# Editing a minibinder against a Serendipita ADF-H domain

The binder covered a largely nonpolar helical surface of an ADF-H domain-containing protein from Serendipita, along with a neighboring loop and charged residues at the rim. All structures and binding outcomes described here came from computer prediction, and none was measured.

Target sequence: MARPYSLSHEQIIDKSCLQATIALIPKDIEAVLRGFRMSSPPTILYVDRKSSSTPTVKLDTNVLDEDEDFSIEALAANLPTAPRVIVLPYKPKGEDFPKIILIDWIPNGCETGSSMLHVGTLPAIERLARNPKVIQITDADELTEETLNAKLRRF

Starting design: GEEEEEEEEEEEFLEALQEFLLRIFRRTARFYRALMRFLDEVNERNGGNSPEVEELKRRIQKFFNAFFRFLFRIYERIEAELERIRRR

This is the structural model for those sequences.
């Protein structure tokens, strides 16, 4: 068993993130975010306030079908009326390389407590994922390739 | 009756207060994100992460996360009171 990396700085950051946010971010989710790269699968997170007295970030494994290729259309069709953080590699039209983006899904009609937990936890998730471009979407009709490309357009 | 009308008015007030807390939460989060972005820009202009800016970012993170927890505790107390009213 190898430990090739010093834990002192990483331990400090991890403890600060876990203790400083209103929801617990489990270590396995933290590792997924810190290690997120262009080969990573789309990853969907939410804050669960019902399973434990401590609100906790969890993976949503029900939105995407593992047996199908990912598409923005499929994502938009399957997202619930509840807040989600979606981290994925995305190649904007006309660009050579993908970039890692974060889609902040906060649709109208969300339960208020879940919305507060989502909003309060999002900055910690952004930092763990190394501050990707964040795109807020509040309506399924907005979640399209056209909208994403418009918001990712460069000069 | 009169008791039912008073409970309905209390319920509506508490629900409005919860929505007000969410508005505060959103605006505070927007300000916090803007402040952290500004500090990141200061680091970029200085050619890297200065220890003083990083320490300030940590202090700001602690303050705002404590404030979010405080507001959420208030929200939860209102939620519990609403649950009591609705059970009557």
């Amino acid at each position: 068993m190898a430990r090739p990396y010093s834990l002192s700085h990483e331990q400090i950051i991890d403890k600060s993130c876990l203790q400083a946010t209103i929801a617990l971010i489990p270590k396995d989710i933290e590792a997924v975010l810190r290690g997120f790269r262009m080969s990573s699968p789309p990853t969907i997170l939410y804050v669960d306030r019902k399973s434990s007295s401590t609100p906790t970030v969890k993976l949503d494994t029900n939105v995407l079908d593992e047996d199908e290729d990912f598409s923005i259309e499929a994502l938009a069709a399957n997202l619930p009326t509840a807040p989600r953080v979606i981290v994925l590699p995305y190649k904007p039209k006309g660009e050579d390389f993908p970039k890692i983006i974060l889609i902040d899904w906060i649709p109208n009609g969300c339960e208020t407590g879940s919305s507060m937990l989502h909003v309060g936890t999002l900055p910690a998730i952004e930092r763990l994922a190394r501050n990707p471009k964040v795109i807020q979407i509040t309506d399924a009709d907005e979640l399209t390739e056209e909208t994403l490309n418009a918001k990712l357009r460069r000069f | 009756g009169e008791e039912e009308e008073e409970e309905e008015e209390e319920e509506e007030f508490l629900e409005a207060l919860q929505e007000f807390l969410l508005r505060i939460f959103r605006r505070t989060a927007r300000f916090y994100r803007a402040l952290m972005r500004f500090l990141d820009e200061v680091n970029e202009r200085n050619g890297g992460n200065s220890p003083e800016v990083e320490e300030l970012k940590r202090r700001i993170q602690k303050f705002f996360n404590a404030f979010f927890r405080f507001l959420f505790r208030i929200y939860e107390r209102i939620e519990a009171e609403l649950e009591r009213i609705r059970r009557r």

The starting design was an 88-residue minibinder with two helices. Its first helix placed Leu22, Phe25 and Tyr32 along the target surface from Thr112 to Pro123. Its second laid Phe68, Phe72 and Tyr75 on the same stretch, while Asn65 and Arg69 met the target's Ala20, Thr21 and Ile22. A script chose the edits, applying them each time to the best design so far.

## 1. E19A and Y75I

With E19A and Y75I, the candidate was expected to be a much weaker binder than the starting design. The binder's Tyr75 had rested on target Thr112, Gly113 and Met116 and hydrogen-bonded to the Gly113 backbone. Isoleucine, shorter and without a hydroxyl, retained only Thr112 and Met116, although binder Glu79 picked up a bond to that backbone. Glu19 had only grazed Thr112, so the tyrosine seemed the likelier loss. Neither edit was kept.

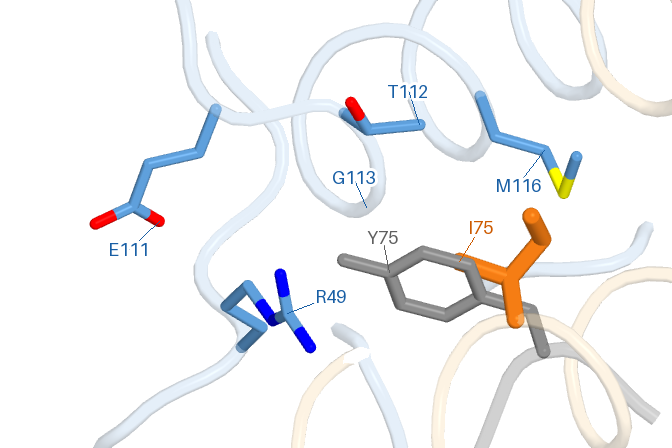
Y75I near target Arg49, Glu111, Thr112, Gly113 and Met116, with the old side chain in gray, the new one in orange and target residues in blue. Dashes in these pictures mark polar contacts in a single prediction; the text follows the consensus of the predictions, so the two can differ.

## 2. Y32L and Y75K

Y32L and Y75K also gave a candidate expected to bind far more weakly, and both were discarded. No reliable bound arrangement emerged. The edits removed the binder's aromatic rings from target Pro123 and from the patch around Gly113. A flexible, charged lysine may have covered that patch poorly, but its effect could not be separated from the leucine's.

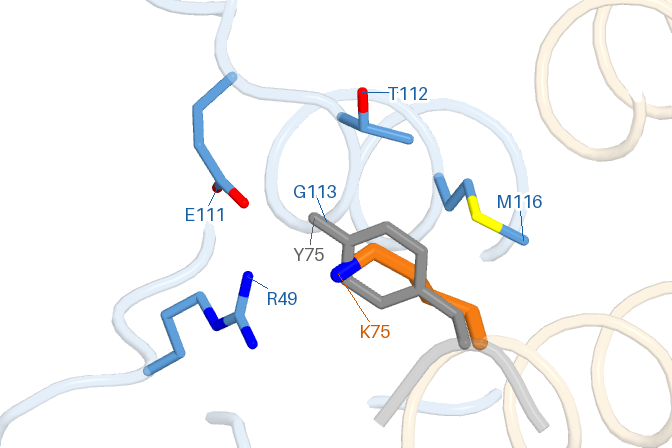
Y75K with target Arg49, Glu111, Thr112, Gly113 and Met116.

## 3. R33Q and E79R

The candidate carrying R33Q and E79R was expected to be a much weaker binder and was dropped. Its position on the target was uncertain. Binder Arg33 had formed a salt bridge with target Glu126, and binder Glu79 with target Arg49. Glutamine removed one charge, while the new arginine may have been repelled by Arg49.

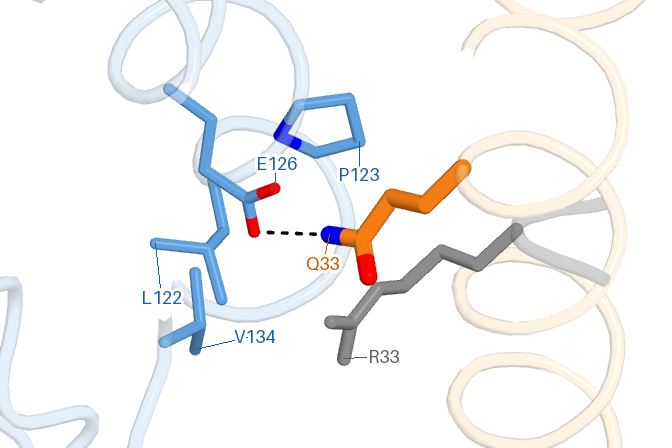
R33Q with target Leu122, Pro123, Glu126 and Val134.

## 4. L21I

L21I alone made for a far weaker expected binder, so leucine stayed. Binder Leu21 had only brushed target Met116, and isoleucine made no lasting contact. Elsewhere, binder Tyr75 lost its hydrogen bond to the Gly113 backbone, while Arg58 reached target Ile13. Isoleucine branches closer to the backbone and may have disturbed the helix's seating, but the contacts did not explain so large an effect.

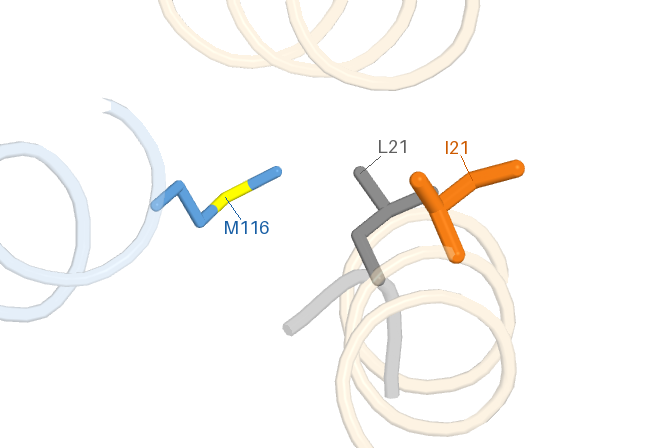
L21I beside target Met116.

## 5. A29V and F72R

Combining A29V with F72R produced a candidate expected to be a much weaker binder, and the starting design remained the best so far. The complex could not be modelled with confidence. Binder Ala29 had sat at the edge of target Val119, whereas Phe72 had covered Gly113, Met116 and Leu117. Placing a charge on that nonpolar patch was the more plausible problem, though valine may have contributed.

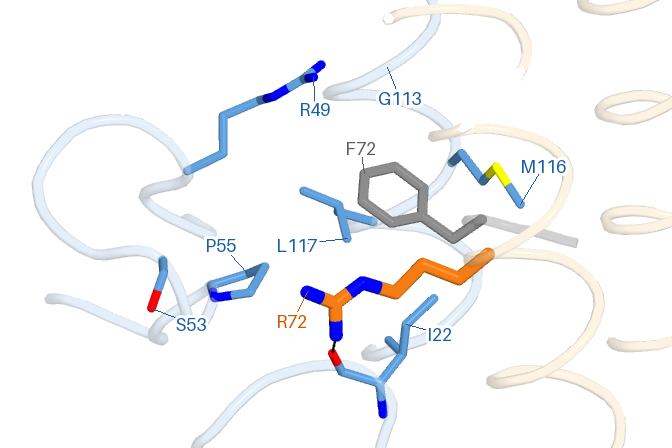
F72R with target Ile22, Arg49, Ser53, Pro55, Gly113, Met116 and Leu117.

## 6. Y32F and Q61V

Y32F and Q61V left expected binding about the same and were not adopted. The binder's Phe32 lay on target Pro123 as tyrosine had, suggesting that the hydroxyl added little. At binder position 61, a faint contact with target Arg127 gave way to an equally faint one with Cys17.

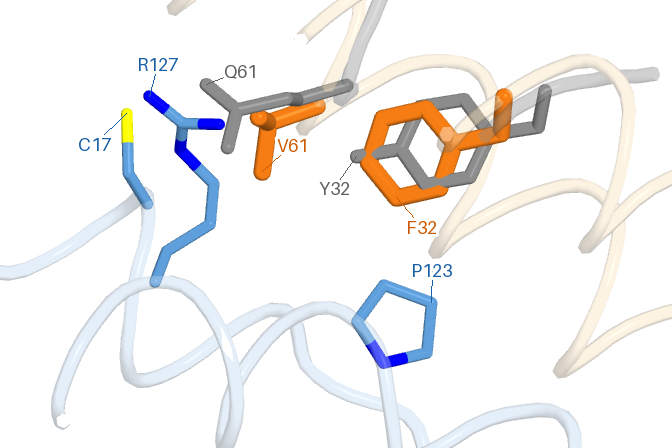
Y32F and Q61V with target Cys17, Pro123 and Arg127.

## 7. R33E and E54T

A much weaker binder was expected from R33E and E54T, and neither was retained. Reversing the charge at binder position 33 replaced the salt bridge to target Glu126 with two neighboring negative charges. Position 54 had no stable target contact before or after, which pointed to repulsion from Glu126 as the likely cause without isolating it.

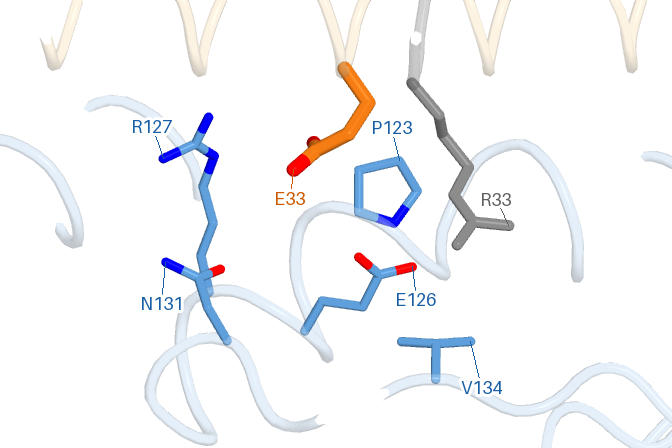
R33E with target Pro123, Glu126, Arg127, Asn131 and Val134.

## 8. L22F

The L22F candidate was expected to be a stronger binder and became the best design so far. The binder's phenylalanine met the same target residues as leucine, Thr112, Ser115 and Met116, and its broader ring probably covered them more fully. Farther along, binder Arg37 gained a salt bridge to Glu126 and a hydrogen bond to the Pro132 backbone, and Asp40 bonded to Asn131. Binder Phe68 lost contact with Gly120.

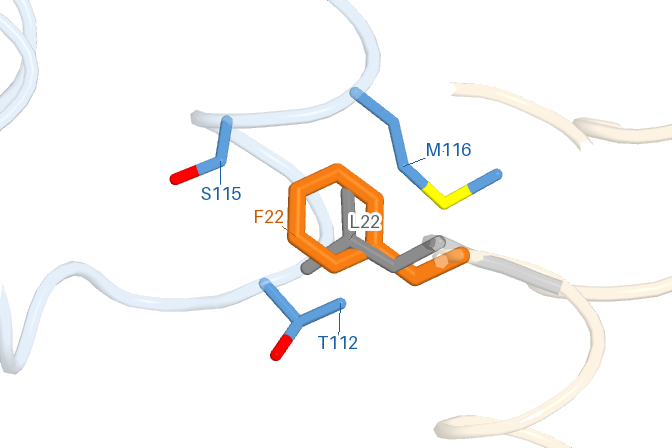
L22F with target Thr112, Ser115 and Met116.

## 9. A29W and E76N

Adding A29W and E76N yielded a weaker expected binder than L22F alone, and the pair was set aside. Binder Ala29 had rested on target Val119, and tryptophan extended to Leu122 and Gln136. However, the binder shifted: its Phe22 left Ser115, Phe25 left Gly120, and Arg37 lost its salt bridge to Glu126. Position 76 only skimmed target Arg49 in either form, so the bulky double ring was the likelier cause.

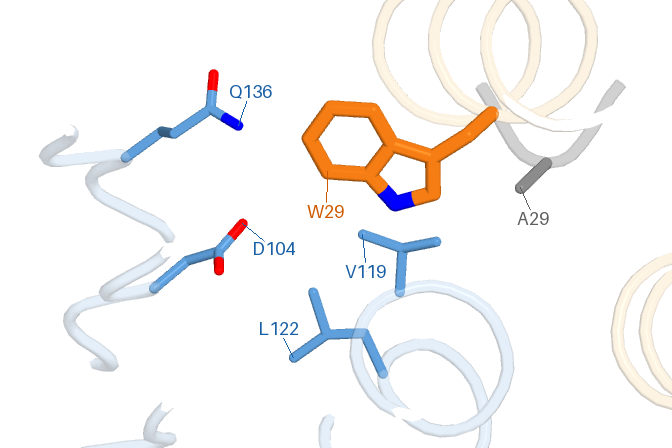
A29W with target Asp104, Val119, Leu122 and Gln136.

## 10. A29Y and N65V

With A29Y and N65V, the candidate was expected to be a stronger binder, and both joined L22F in the best design so far. Binder Tyr29 reached beyond target Val119 to Leu122, Pro123 and Glu126, hydrogen-bonding to the glutamate as Arg37 lost its bridge there. A single ring with a polar tip appeared to suit this nonpolar patch and its charged edge.

Binder Val65 kept asparagine's packing on target Ala20 and Thr21 but gave up the hydrogen bond to the Ala20 backbone, which Gln61 now supplied. Binder Glu54 also gained a salt bridge to Arg127. Neither edit could be credited alone.

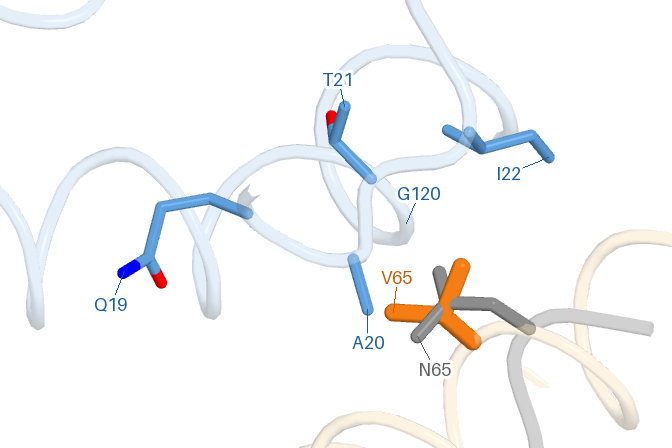
N65V with target Gln19, Ala20, Thr21, Ile22 and Gly120.

## 11. F25T and K57M

F25T and K57M gave a stronger expected binder and were carried forward in the best design so far. Binder Phe25 had touched target Met116 and Val119. The smaller threonine kept only Val119, while binder Leu21 settled onto Met116, Val65 reached Pro123 and Tyr75 gained a hydrogen bond to Glu111. Methionine at binder position 57 made only light contact but removed a positive charge near target Arg127. Reduced crowding, reduced repulsion or both could have accounted for the gain.

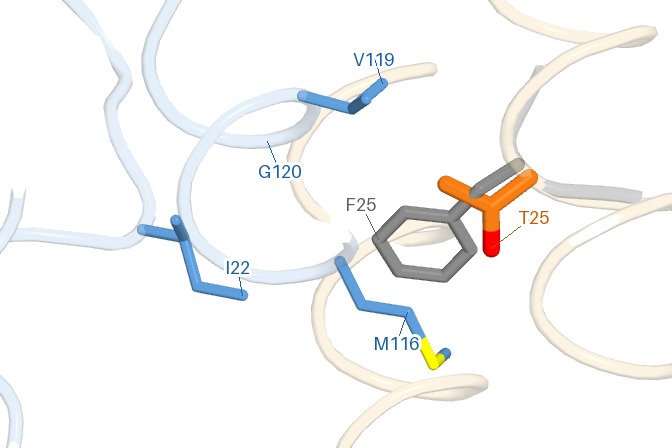
F25T with target Ile22, Met116, Val119 and Gly120.

## 12. Y32F and R69V

The candidate with Y32F and R69V was expected to be neither a stronger nor a weaker binder, and the best design so far stood. Binder Phe32 again preserved the contact with target Pro123. Val69 still leaned on target Ile22 but lacked arginine's hydrogen bond to the Thr21 backbone, suggesting that this bond was dispensable.

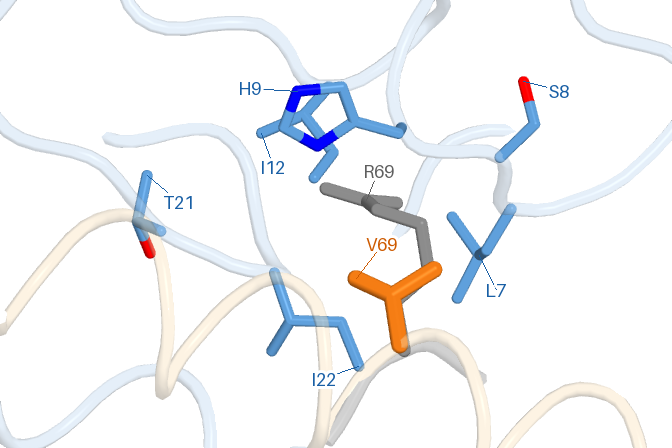
R69V with target Leu7, Ser8, His9, Ile12, Thr21 and Ile22.

## 13. Q61N

Q61N was expected to make a weaker binder and was rejected. Binder Gln61 had hydrogen-bonded to target Gln19 and the Ala20 backbone while lying against Pro123. Asparagine, one carbon shorter, instead bonded to the Pro123 backbone and touched Arg127, and binder Glu54 lost its salt bridge to that arginine. Glutamine's reach seemed to matter now that it engaged the loop, which it had not done when valine was tolerated in candidate 6.

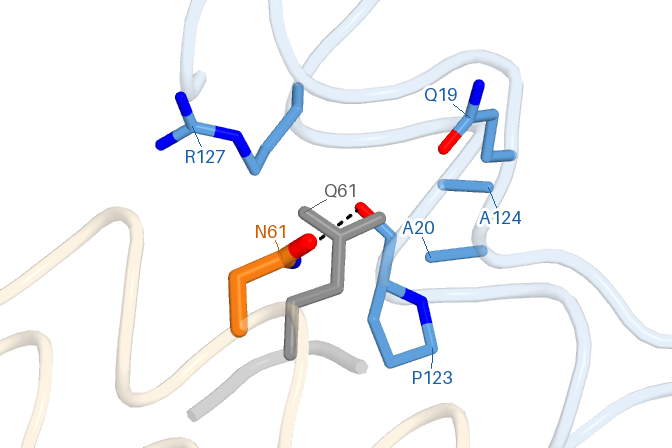
Q61N with target Gln19, Ala20, Pro123, Ala124 and Arg127.

## 14. R33S

Expected binding was essentially unchanged by R33S, which was not kept. By this stage binder Arg33 lay on target Val134 and no longer paired with Glu126, now partnered by Tyr29. Serine made no persistent contact. A positive charge thus seemed unnecessary in this design, which was compatible with a negative one having been harmful earlier.

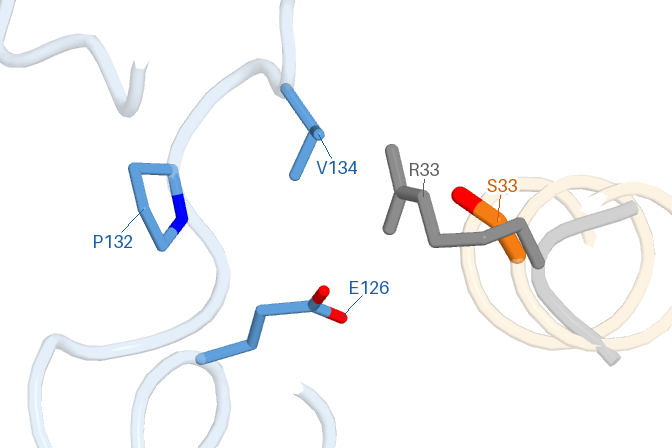
R33S with target Glu126, Pro132 and Val134.

## 15. R30N and N49E

R30N and N49E produced a candidate expected to bind about as strongly as the best design so far, and neither was taken up. Binder position 30 only grazed target Gln136 in both forms, and loop position 49 lost a marginal contact with target His9. Both sites were probably too peripheral to matter.

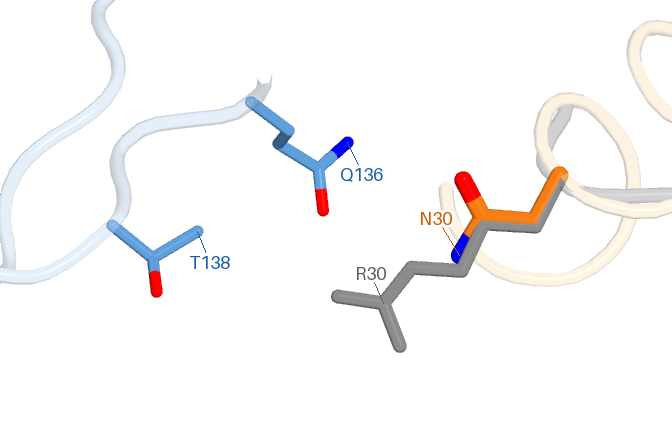
R30N with target Gln136 and Thr138.

## 16. Y32F and E79D

With Y32F and E79D, expected binding stayed level, and the edits were not adopted. Binder Phe32 remained on target Pro123. The shorter Asp79 lost the salt bridge to target Arg49 but also escaped the nearby negative charge of Glu111. These effects may have cancelled, or the bridge may have contributed little.

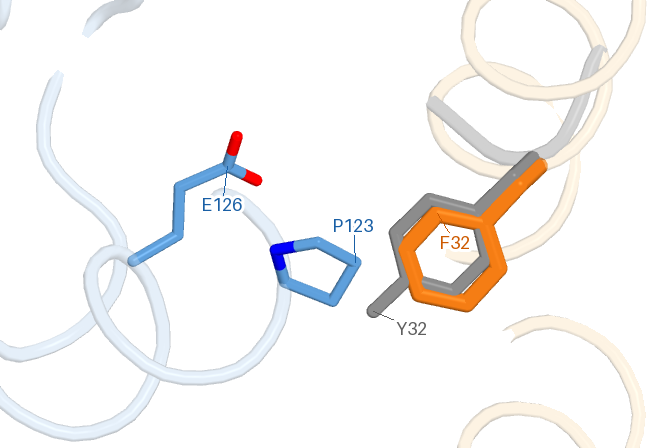
Y32F with target Pro123 and Glu126.

## The final design and what the predictions favored

The best design overall was candidate 11, carrying L22F, F25T, A29Y, K57M and N65V. It was expected to be a much stronger binder than the starting design, and its interface was predicted with confidence.

Final design: GEEEEEEEEEEEFLEALQEFLFRITRRTYRFYRALMRFLDEVNERNGGNSPEVEELMRRIQKFFVAFFRFLFRIYERIEAELERIRRR

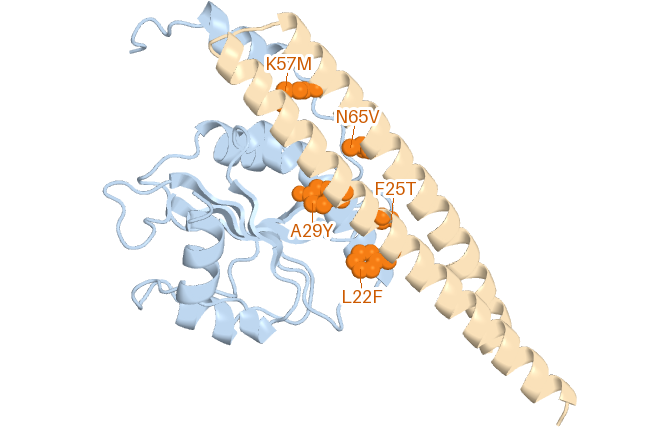
The whole final complex, with the target in pale blue, the binder in pale orange and side chains that differ from the start as orange spheres.

The predictions favored aromatic cover along the target's central helical surface. Binder Phe22, on Thr112, Ser115 and Met116, was the only gain traced to a single edit. Phe72 and Tyr75 flanked target Gly113, and either phenylalanine or tyrosine served at position 32 over Pro123. Tyrosine at 29, linking Val119 to Glu126, succeeded alongside valine at 65 against the target loop. A small threonine at 25 did so alongside an uncharged methionine at 57. Leucine was preferred at 21, and glutamine at 61 once it bonded to the loop.

The predictions argued against isoleucine at 21 and asparagine at 61. Paired edits also cautioned against tryptophan at 29, losing the ring at 72 or 75, and placing like charges beside target Glu126 or Arg49. Polar contacts at the rim were often expendable, so the favored binder combined well-fitted rings at the center with an edge that avoided added repulsion.